# A nanobody against a Nostoc dienelactone hydrolase family protein

The target is a dienelactone hydrolase family protein from Nostoc, possibly a single domain of it: MASPNSTGKVGSVGFCLGGKLAYFMAIRTDADANVSYYGVDIDKNLGEATKIQKPLILHLGENDEFVSPTAQASIQQGMKDNPLVTIYRYEGVSHGFNRVGSSAYRQEAAELARDRTLAFLKQHLGSGVKV

The starting nanobody, numbered sequentially along its chain: QVQLVESGGGLVQAGDSLRLACAASGIIFRFYEMGWFRQAPGKEREYIARIPSLGSRTYYADSVKGRYTISRDNAKNTAYLQMNSLKPEDTANYYCAASKNTFYTSSASWYDYWGQGTQVTVSS

A model of the two together, with the target as the first chain:
């Protein structure tokens, strides 16, 4: 009895404070793919950005009240030369835009972010995945 | 392998309209911000227009605002630039570009992929 779909690879996905943790997973662990949704305080921790050694995507909302436009610009600048990092920014959405049922939820942005996340995880974790 | 292929350039007279197309392959097109730039001989590459992945907003350089319209068709993996009321100073090689990072910027340095360009020549 075999598990033919196991790749042995590990991913992380985090939201808000968990999004900060996903950023650190890309730096401090061997997790194979890391996804941060509206991660707080990443701009306060860019001193470690040069140590990112594993794939990481960030989903940022344009109007996020906890991740200011200045913070977002700092994050983009601090990671722009790292091919392991991709930053997606979503127009008109705020912190928690992916949380269904909340007033912050925005369906088009959340669905695009989900599609990007699933494609990213399939790319980095899905070697040998059956369709 | 990512390819962006521009088409629709040509020779036109001042006051004419022209529509450029940029066909993309090798990327998940709807994940990318698309932009148009132009470069005349002896000049620096100039930002023209950009459209984010969701397509809910469009952005233009002041030099073309009101005359040019950027659009995209995600089903056809194609971006477009409609250019109206063309002037001789619009003569340039026009490039489409794509950025996987969807940060809103008019700077060429934020774009990851570039087409080879299509020439637009506007005679007086």
């Amino acid at each position: 009895m075999a598990s033919p779909n196991s790749t042995g690879k590990v991913g992380s996905v985090g939201f808000c404070l968990g999004g900060k943790l996903a950023y650190f997973m890309a730096i401090r662990t061997d997790a194979d793919a890391n996804v941060s949704y509206y991660g707080v305080d990443i701009d306060k921790n860019l001193g470690e950005a040069t140590k990112i050694q594993k794939p990481l995507i960030l989903h940022l909302g344009e109007n996020d009240e906890f991740v200011s436009p200045t913070a977002q610009a700092s994050i983009q600048q601090g990671m722009k030369d790292n091919p392991l990092v991709t930053i997606y920014r979503y127009e008109g959405v705020s912190h928690g835009f992916n949380r269904v049922g909340s007033s912050a939820y925005r369906q088009e942005a959340a669905e695009l972010a989900r599609d990007r996340t699933l494609a990213f995880l399939k790319q980095h974790l899905g070697s040998g995945v059956k369709v | 392998q990512v390819q962006l292929v521009e088409s629709g350039g040509g020779l036109v007279q001042a006051g004419d309209s022209l529509r450029l197309a940029c066909a993309a392959s090798g990327i998940i097109f709807r994940f990318y911000e698309m932009g148009w730039f132009r470069q005349a001989p002896g000049k620096e590459r100039e930002y023209i227009a950009r459209i984010p992945s969701l397509g809910s907003r469009t952005y233009y350089a002041d030099s073309v605002k009101g005359r040019y319209t950027i659009s995209r068709d995600n089903a056809k993996n194609t971006a477009y630039l409609q250019m109206n009321s063309l002037k001789p100073e619009d003569t340039a090689n026009y490039y489409c570009a794509a950025s996987k990072n969807t940060f809103y910027t008019s700077s060429a340095s934020w774009y990851d992929y570039w087409g080879q360009g299509t020439q637009v020549t506007v005679s007086s």

All structures and binding effects here are computed, so however believable, they remain unmeasured predictions.

## CDR1 and the helix around D115

Round 1 makes the edit F31I in the nanobody's CDR1. F31 lies against L112, D115, R116 and A119 on a target helix, and its backbone hydrogen-bonds to R116. The edit is predicted to be harmful. I31 keeps most of these contacts but misses A119, which suggests that a short, branched side chain covers the helix less well than a ring. The starting sequence remains the working design.

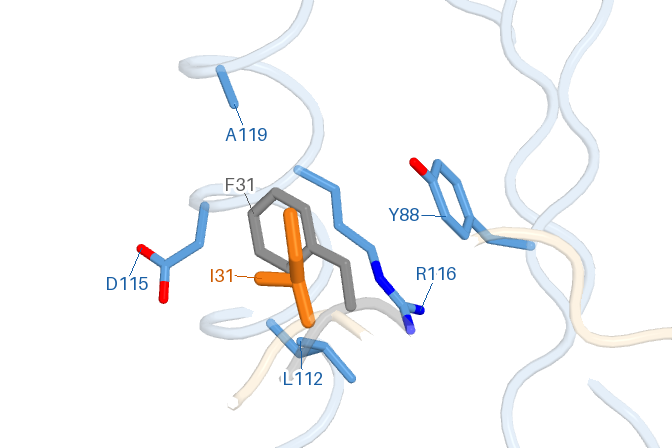
F31I beside target L112, D115, R116 and A119, with the old side chain gray, the new one orange and target residues blue. Dashes in these pictures mark polar contacts in a single prediction; the text follows the consensus of the predictions, so the two can differ.

Round 2 combines R30N with F31L. R30 forms a salt bridge with target D115, next to the patch that F31 covers. The prediction is that the pair is very harmful. No reliable pose emerges, so there are no new contacts to read, though losing both charge and ring may leave CDR1 with little grip.

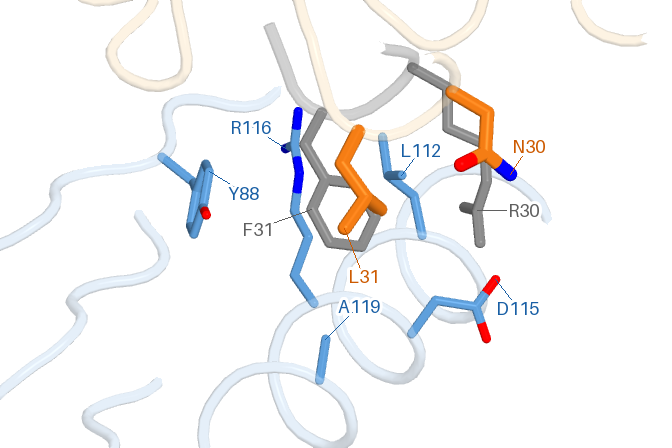
R30N and F31L with target Y88, L112, D115, R116 and A119.

Round 3 tries R30K, R57K and N101F. R30 pairs with target D115, R57 in CDR2 pairs with target E62 and rests on E91, and N101 in CDR3 hydrogen-bonds to the backbone of target I87. Together the edits are predicted to be harmful. Both lysines keep their salt bridges, but F101 only grazes target V85, and the backbone bond between nanobody T102 and I87 disappears. Poorer pairing with this target strand is a possible cause, although no edit is isolated.

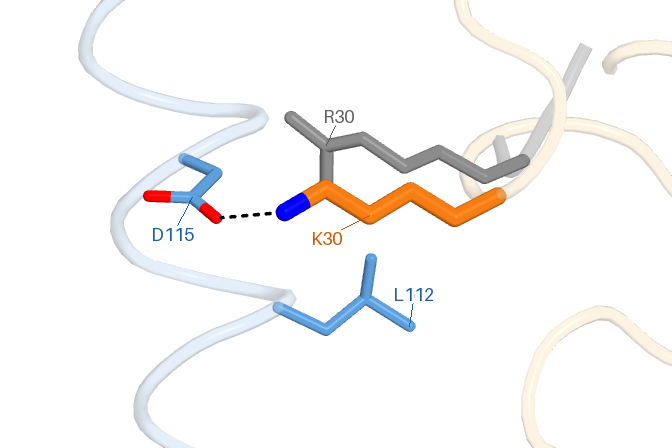
R30K near target L112 and D115.

## CDR2 and CDR3 along the strand and the E91 loop

Round 4 brings P52S, Y104D and A108P. P52 rests on target E91, Y104 lies against R89 and E91 and hydrogen-bonds to the latter, and A108 has no stable partner. This set is predicted to be harmless, with no gain either, and is not kept. S52 hydrogen-bonds to E91, while D104 and P108 make no lasting contact. The tyrosine may be dispensable, or the serine may compensate for it.

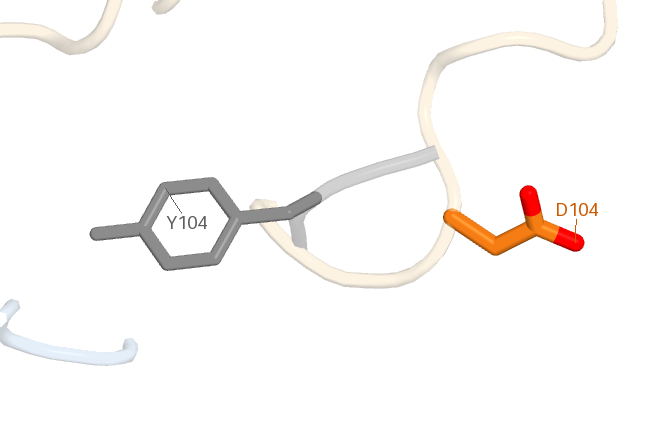
Y104D, with the old nanobody laid onto the new pose and no target residue close enough to draw.

Round 5 puts K100L, F103W and Y104D into CDR3. K100 touches target T86, F103 sits against A73, Q76 and R89, and Y104 meets R89 and E91. The predicted effect is again neutral, and the working design stands. W103 spreads over target L60, Q72, Q76, I87 and R89, but L100 only brushes Y88, D104 has no steady partner, and hydrogen bonds to the I87 backbone are lost. Gains and losses may cancel.

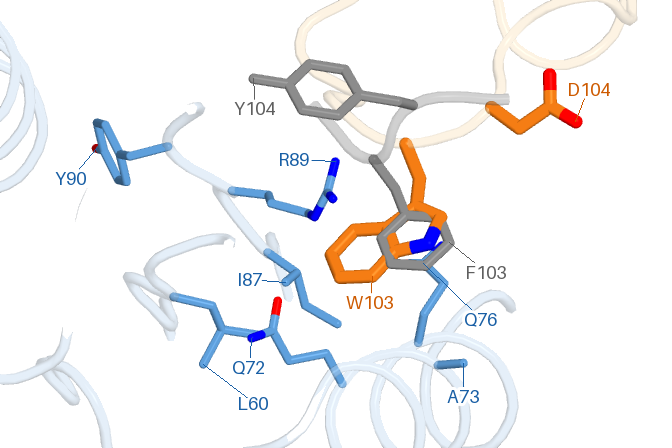
F103W and Y104D with target L60, Q72, A73, Q76, I87 and R89.

Round 6 tests L54G alone, at a CDR2 leucine that leans on target L112. It is predicted to be harmful. Glycine makes no stable contact, and the backbone bond from nanobody T102 to target I87 also goes. The likely cost is lost hydrophobic packing, perhaps with a looser loop.

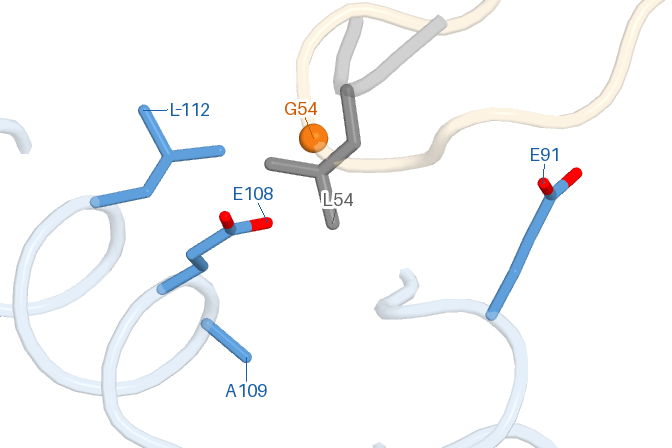
L54G near target E91, E108, A109 and L112.

Round 7 pairs F31I with F103W. F31 covers the target helix from L112 to A119, and F103 touches A73, Q76 and R89. Binding is predicted to be harmed. I31 again misses A119, while W103 meets A73, Q76 and I87. Since F31I is unfavorable alone, it could explain the result without any fault in the tryptophan.

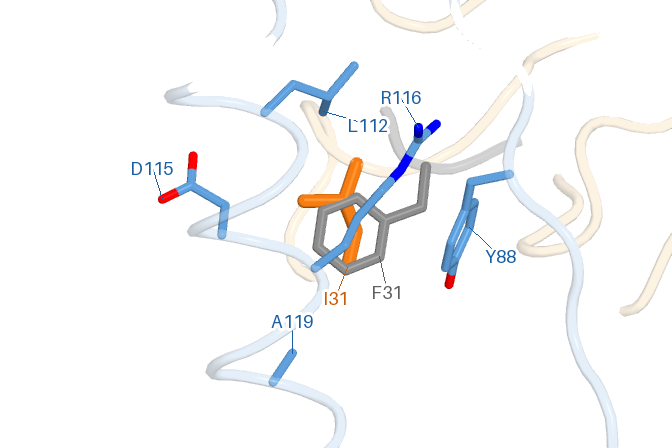
F31I with target Y88, L112, D115, R116 and A119.

Round 8 pairs S53A with F103W. S53 hydrogen-bonds to target R116, and F103 touches A73, Q76 and R89. The combination is predicted to be helpful and becomes the working design. A53 only skims L112 and R116, and W103 settles on Q76 and I87, while nanobody L54 gains contact with target E91 and N101 with T86. Closer seating may outweigh the lost hydrogen bond, but neither edit can take the credit alone.

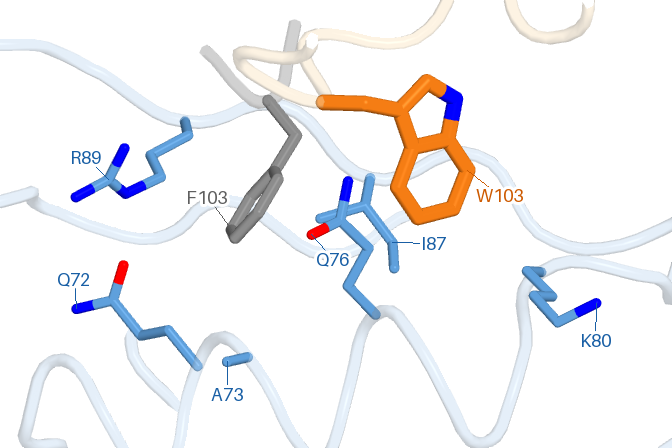
F103W among target Q72, A73, Q76, K80, I87 and R89.

## The helix face and its acidic surroundings

Round 9 introduces R30E and G55R. R30 holds the salt bridge to target D115, and G55 is only just in reach of E91. These edits are predicted to be strongly harmful, so the round 8 design stays. E30 loses the bridge and merely grazes target L112, while R55 bonds to E108 through its backbone. Placing an acid near D115 is a likely problem, though replacing glycine could also strain CDR2.

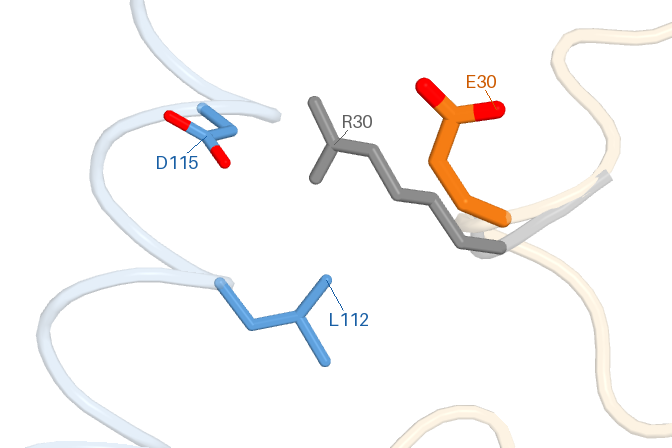
R30E near target L112 and D115.

Round 10 makes P52N, R57K and N101V. P52 and R57 rest on target E91, R57 also pairs with E62, and N101 touches T86 and bonds to the I87 backbone. The trio is predicted to be harmful. N52 hydrogen-bonds to E91, but K57 loses the E62 bridge, V101 only rests against I87, and nanobody E33 comes near the like-charged E91. As in round 3, replacing N101 coincides with poorer strand pairing, but R57K is present both times.

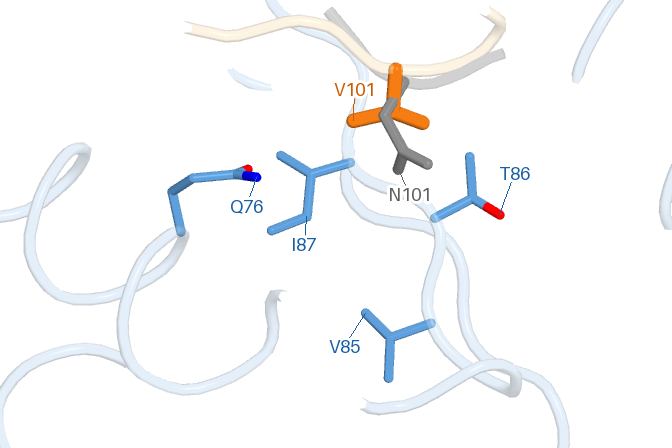
N101V beside target Q76, V85, T86 and I87.

Round 11 tries F31Y, P52I and L54V. F31 covers the target helix, P52 touches E91, and L54 now lies against E91, E108, A109 and L112. Here the predicted harm is large. The complex has no trustworthy pose, so contacts cannot show which edit is responsible.

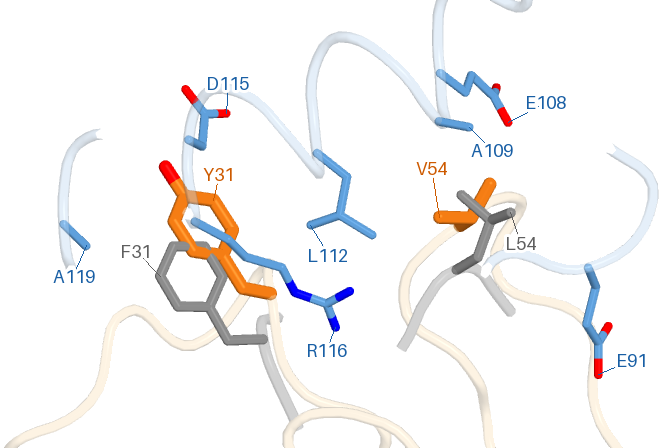
F31Y and L54V with target E91, E108, A109, L112, D115, R116 and A119.

Round 12 makes only A53N, where the alanine lightly touches target L112 and R116. The edit is predicted to be very harmful. N53 presses on L112, while nanobody L54 loses L112 and E91, and R30 loses its packing on D115. Room for serine or alanine may not be enough for asparagine, which seems to displace its neighbors.

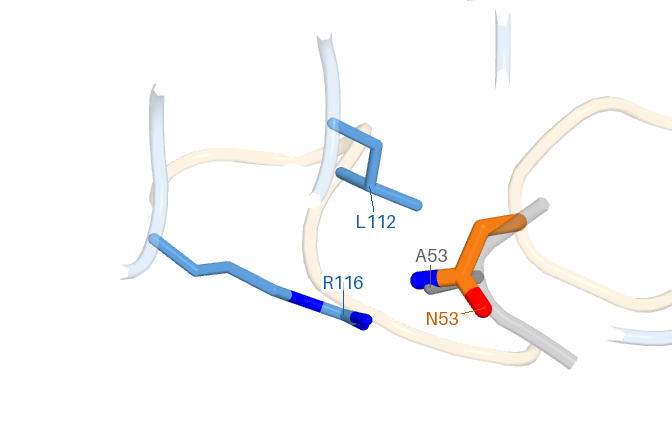
A53N beside target L112 and R116.

Round 13 combines L54F and R57N. L54 sits among target E91, E108, A109 and L112, and R57 pairs with E62. The two are predicted to do considerable harm. F54 reaches target Y90 and V93, and N57 hydrogen-bonds to E91, but the E62 bridge and the backbone bond from nanobody T102 to I87 vanish. The larger ring may shift the nanobody, or the missing charge may dominate.

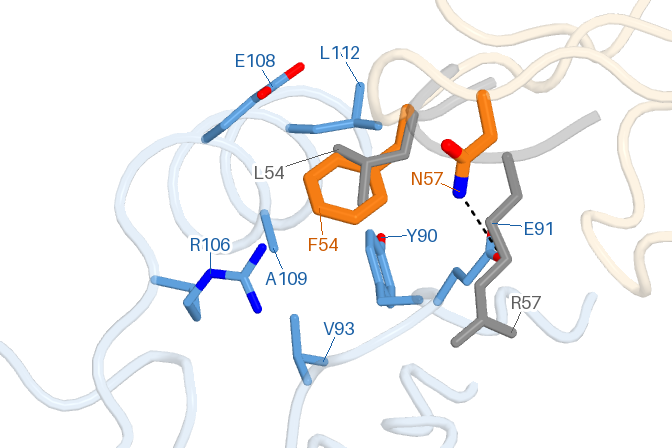
L54F and R57N with target Y90, E91, V93, E108, A109 and L112.

Round 14 makes F31I and Y104D. F31 spans the target helix out to A119, and Y104 touches R89 and bonds to E91. A harmful effect is predicted, leaving the round 8 design in place. I31 once more falls short of A119, and D104 has no stable contact. Because Y104D appears in both neutral rounds, F31I is the likelier cause.

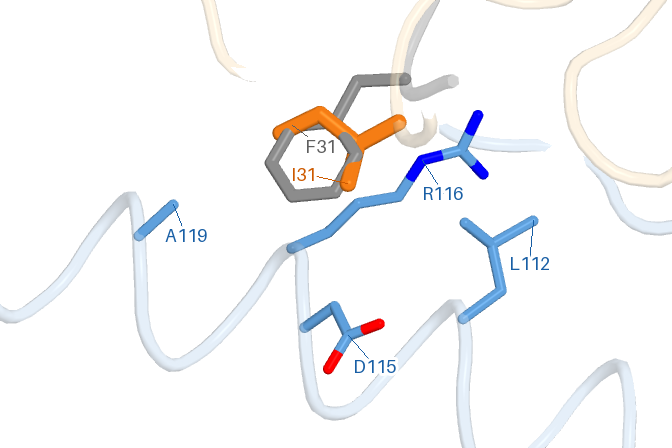
F31I against target L112, D115, R116 and A119.

## Between the strand and R116

Round 15 tests T102D in CDR3. T102 pairs backbone to backbone with target I87 and hydrogen-bonds to the backbone of R89. This edit is predicted to be helpful and joins the working design. D102 keeps those bonds, lies against Y88 and R89, bonds through its backbone to Q76 and forms a salt bridge with R116. The charge may contribute, as may a closer fit without threonine's branching methyl group.

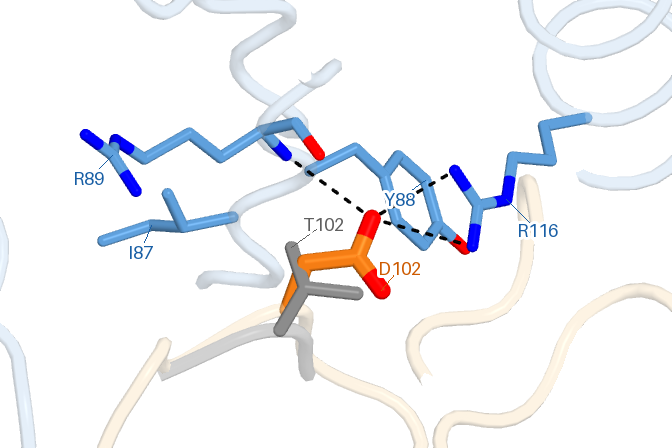
T102D with target I87, Y88, R89 and R116.

Round 16 makes F31Y alone, adding a hydroxyl to the ring that covers target L112, D115, R116 and A119. It is predicted to be highly harmful and is dropped. Y31 bonds to the D115 backbone but loses A119. Like isoleucine, it gives up that nonpolar contact, and the hydroxyl may be costly to bury, though the contacts hardly explain so large an effect.

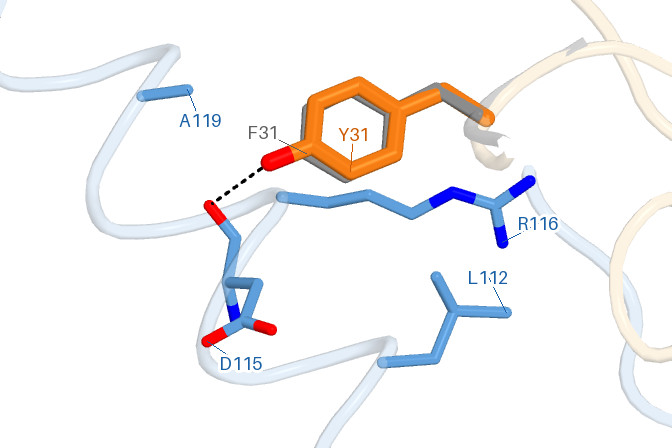
F31Y against target L112, D115, R116 and A119.

Round 17 brings S99R, D102S and T105S. S99 and T105 have no steady target contact, while D102 lies along the target strand and pairs with R116. The set is predicted to be helpful and is carried forward. S102 keeps the aspartate's contacts except the salt bridge, and nanobody K100 now touches target T86 and Y88. R99 and S105 make no stable contact but might shape the loop. No edit is isolated, yet the result suggests that fit at position 102 matters more than charge.

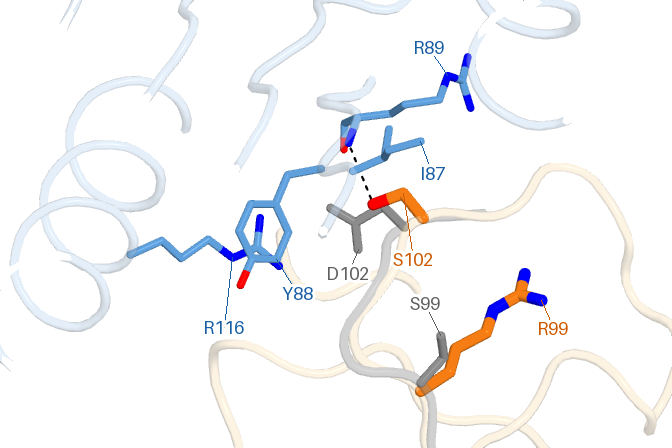
D102S and S99R with target I87, Y88, R89 and R116.

## The whole interface

The round 17 design is the best overall. It carries S53A, S99R, T102S, F103W and T105S, has a confidently modelled interface, and is predicted to bind far better than the start.

Its sequence: QVQLVESGGGLVQAGDSLRLACAASGIIFRFYEMGWFRQAPGKEREYIARIPALGSRTYYADSVKGRYTISRDNAKNTAYLQMNSLKPEDTANYYCAARKNSWYSSSASWYDYWGQGTQVTVSS

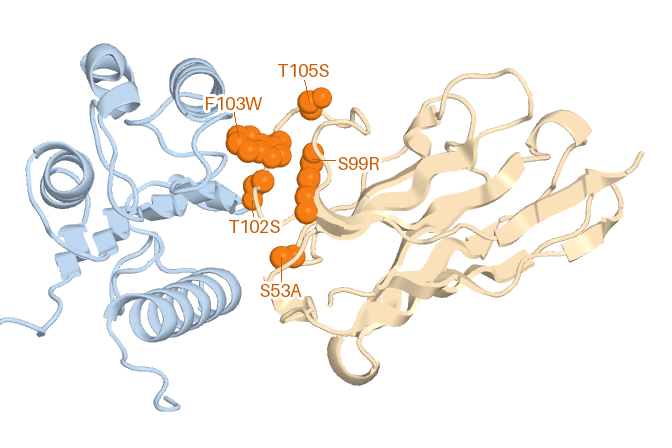
The final complex, with the target pale blue, the nanobody pale orange and side chains that differ from the start as orange spheres.

On the target helix, the predictions favor phenylalanine at nanobody position 31, reaching from L112 to A119, and leucine at 54 against L112. They favor a small residue at 53 and arginines at 30 and 57, facing target D115 and E62, although those arginines are never tested alone.

Along the target strand, they favor asparagine at nanobody position 101 and serine or aspartate at 102, preserving hydrogen bonds to the backbones of target I87 and R89. Tryptophan at 103 appears to suit the surface around target Q76 and I87, while position 104 seems more forgiving.

The clearest edits to avoid are isoleucine or tyrosine at 31, asparagine at 53 and glycine at 54. On evidence from combined edits, the predictions also disfavor removing the positive charge at 30 or 57 and placing a hydrophobic side chain at 101.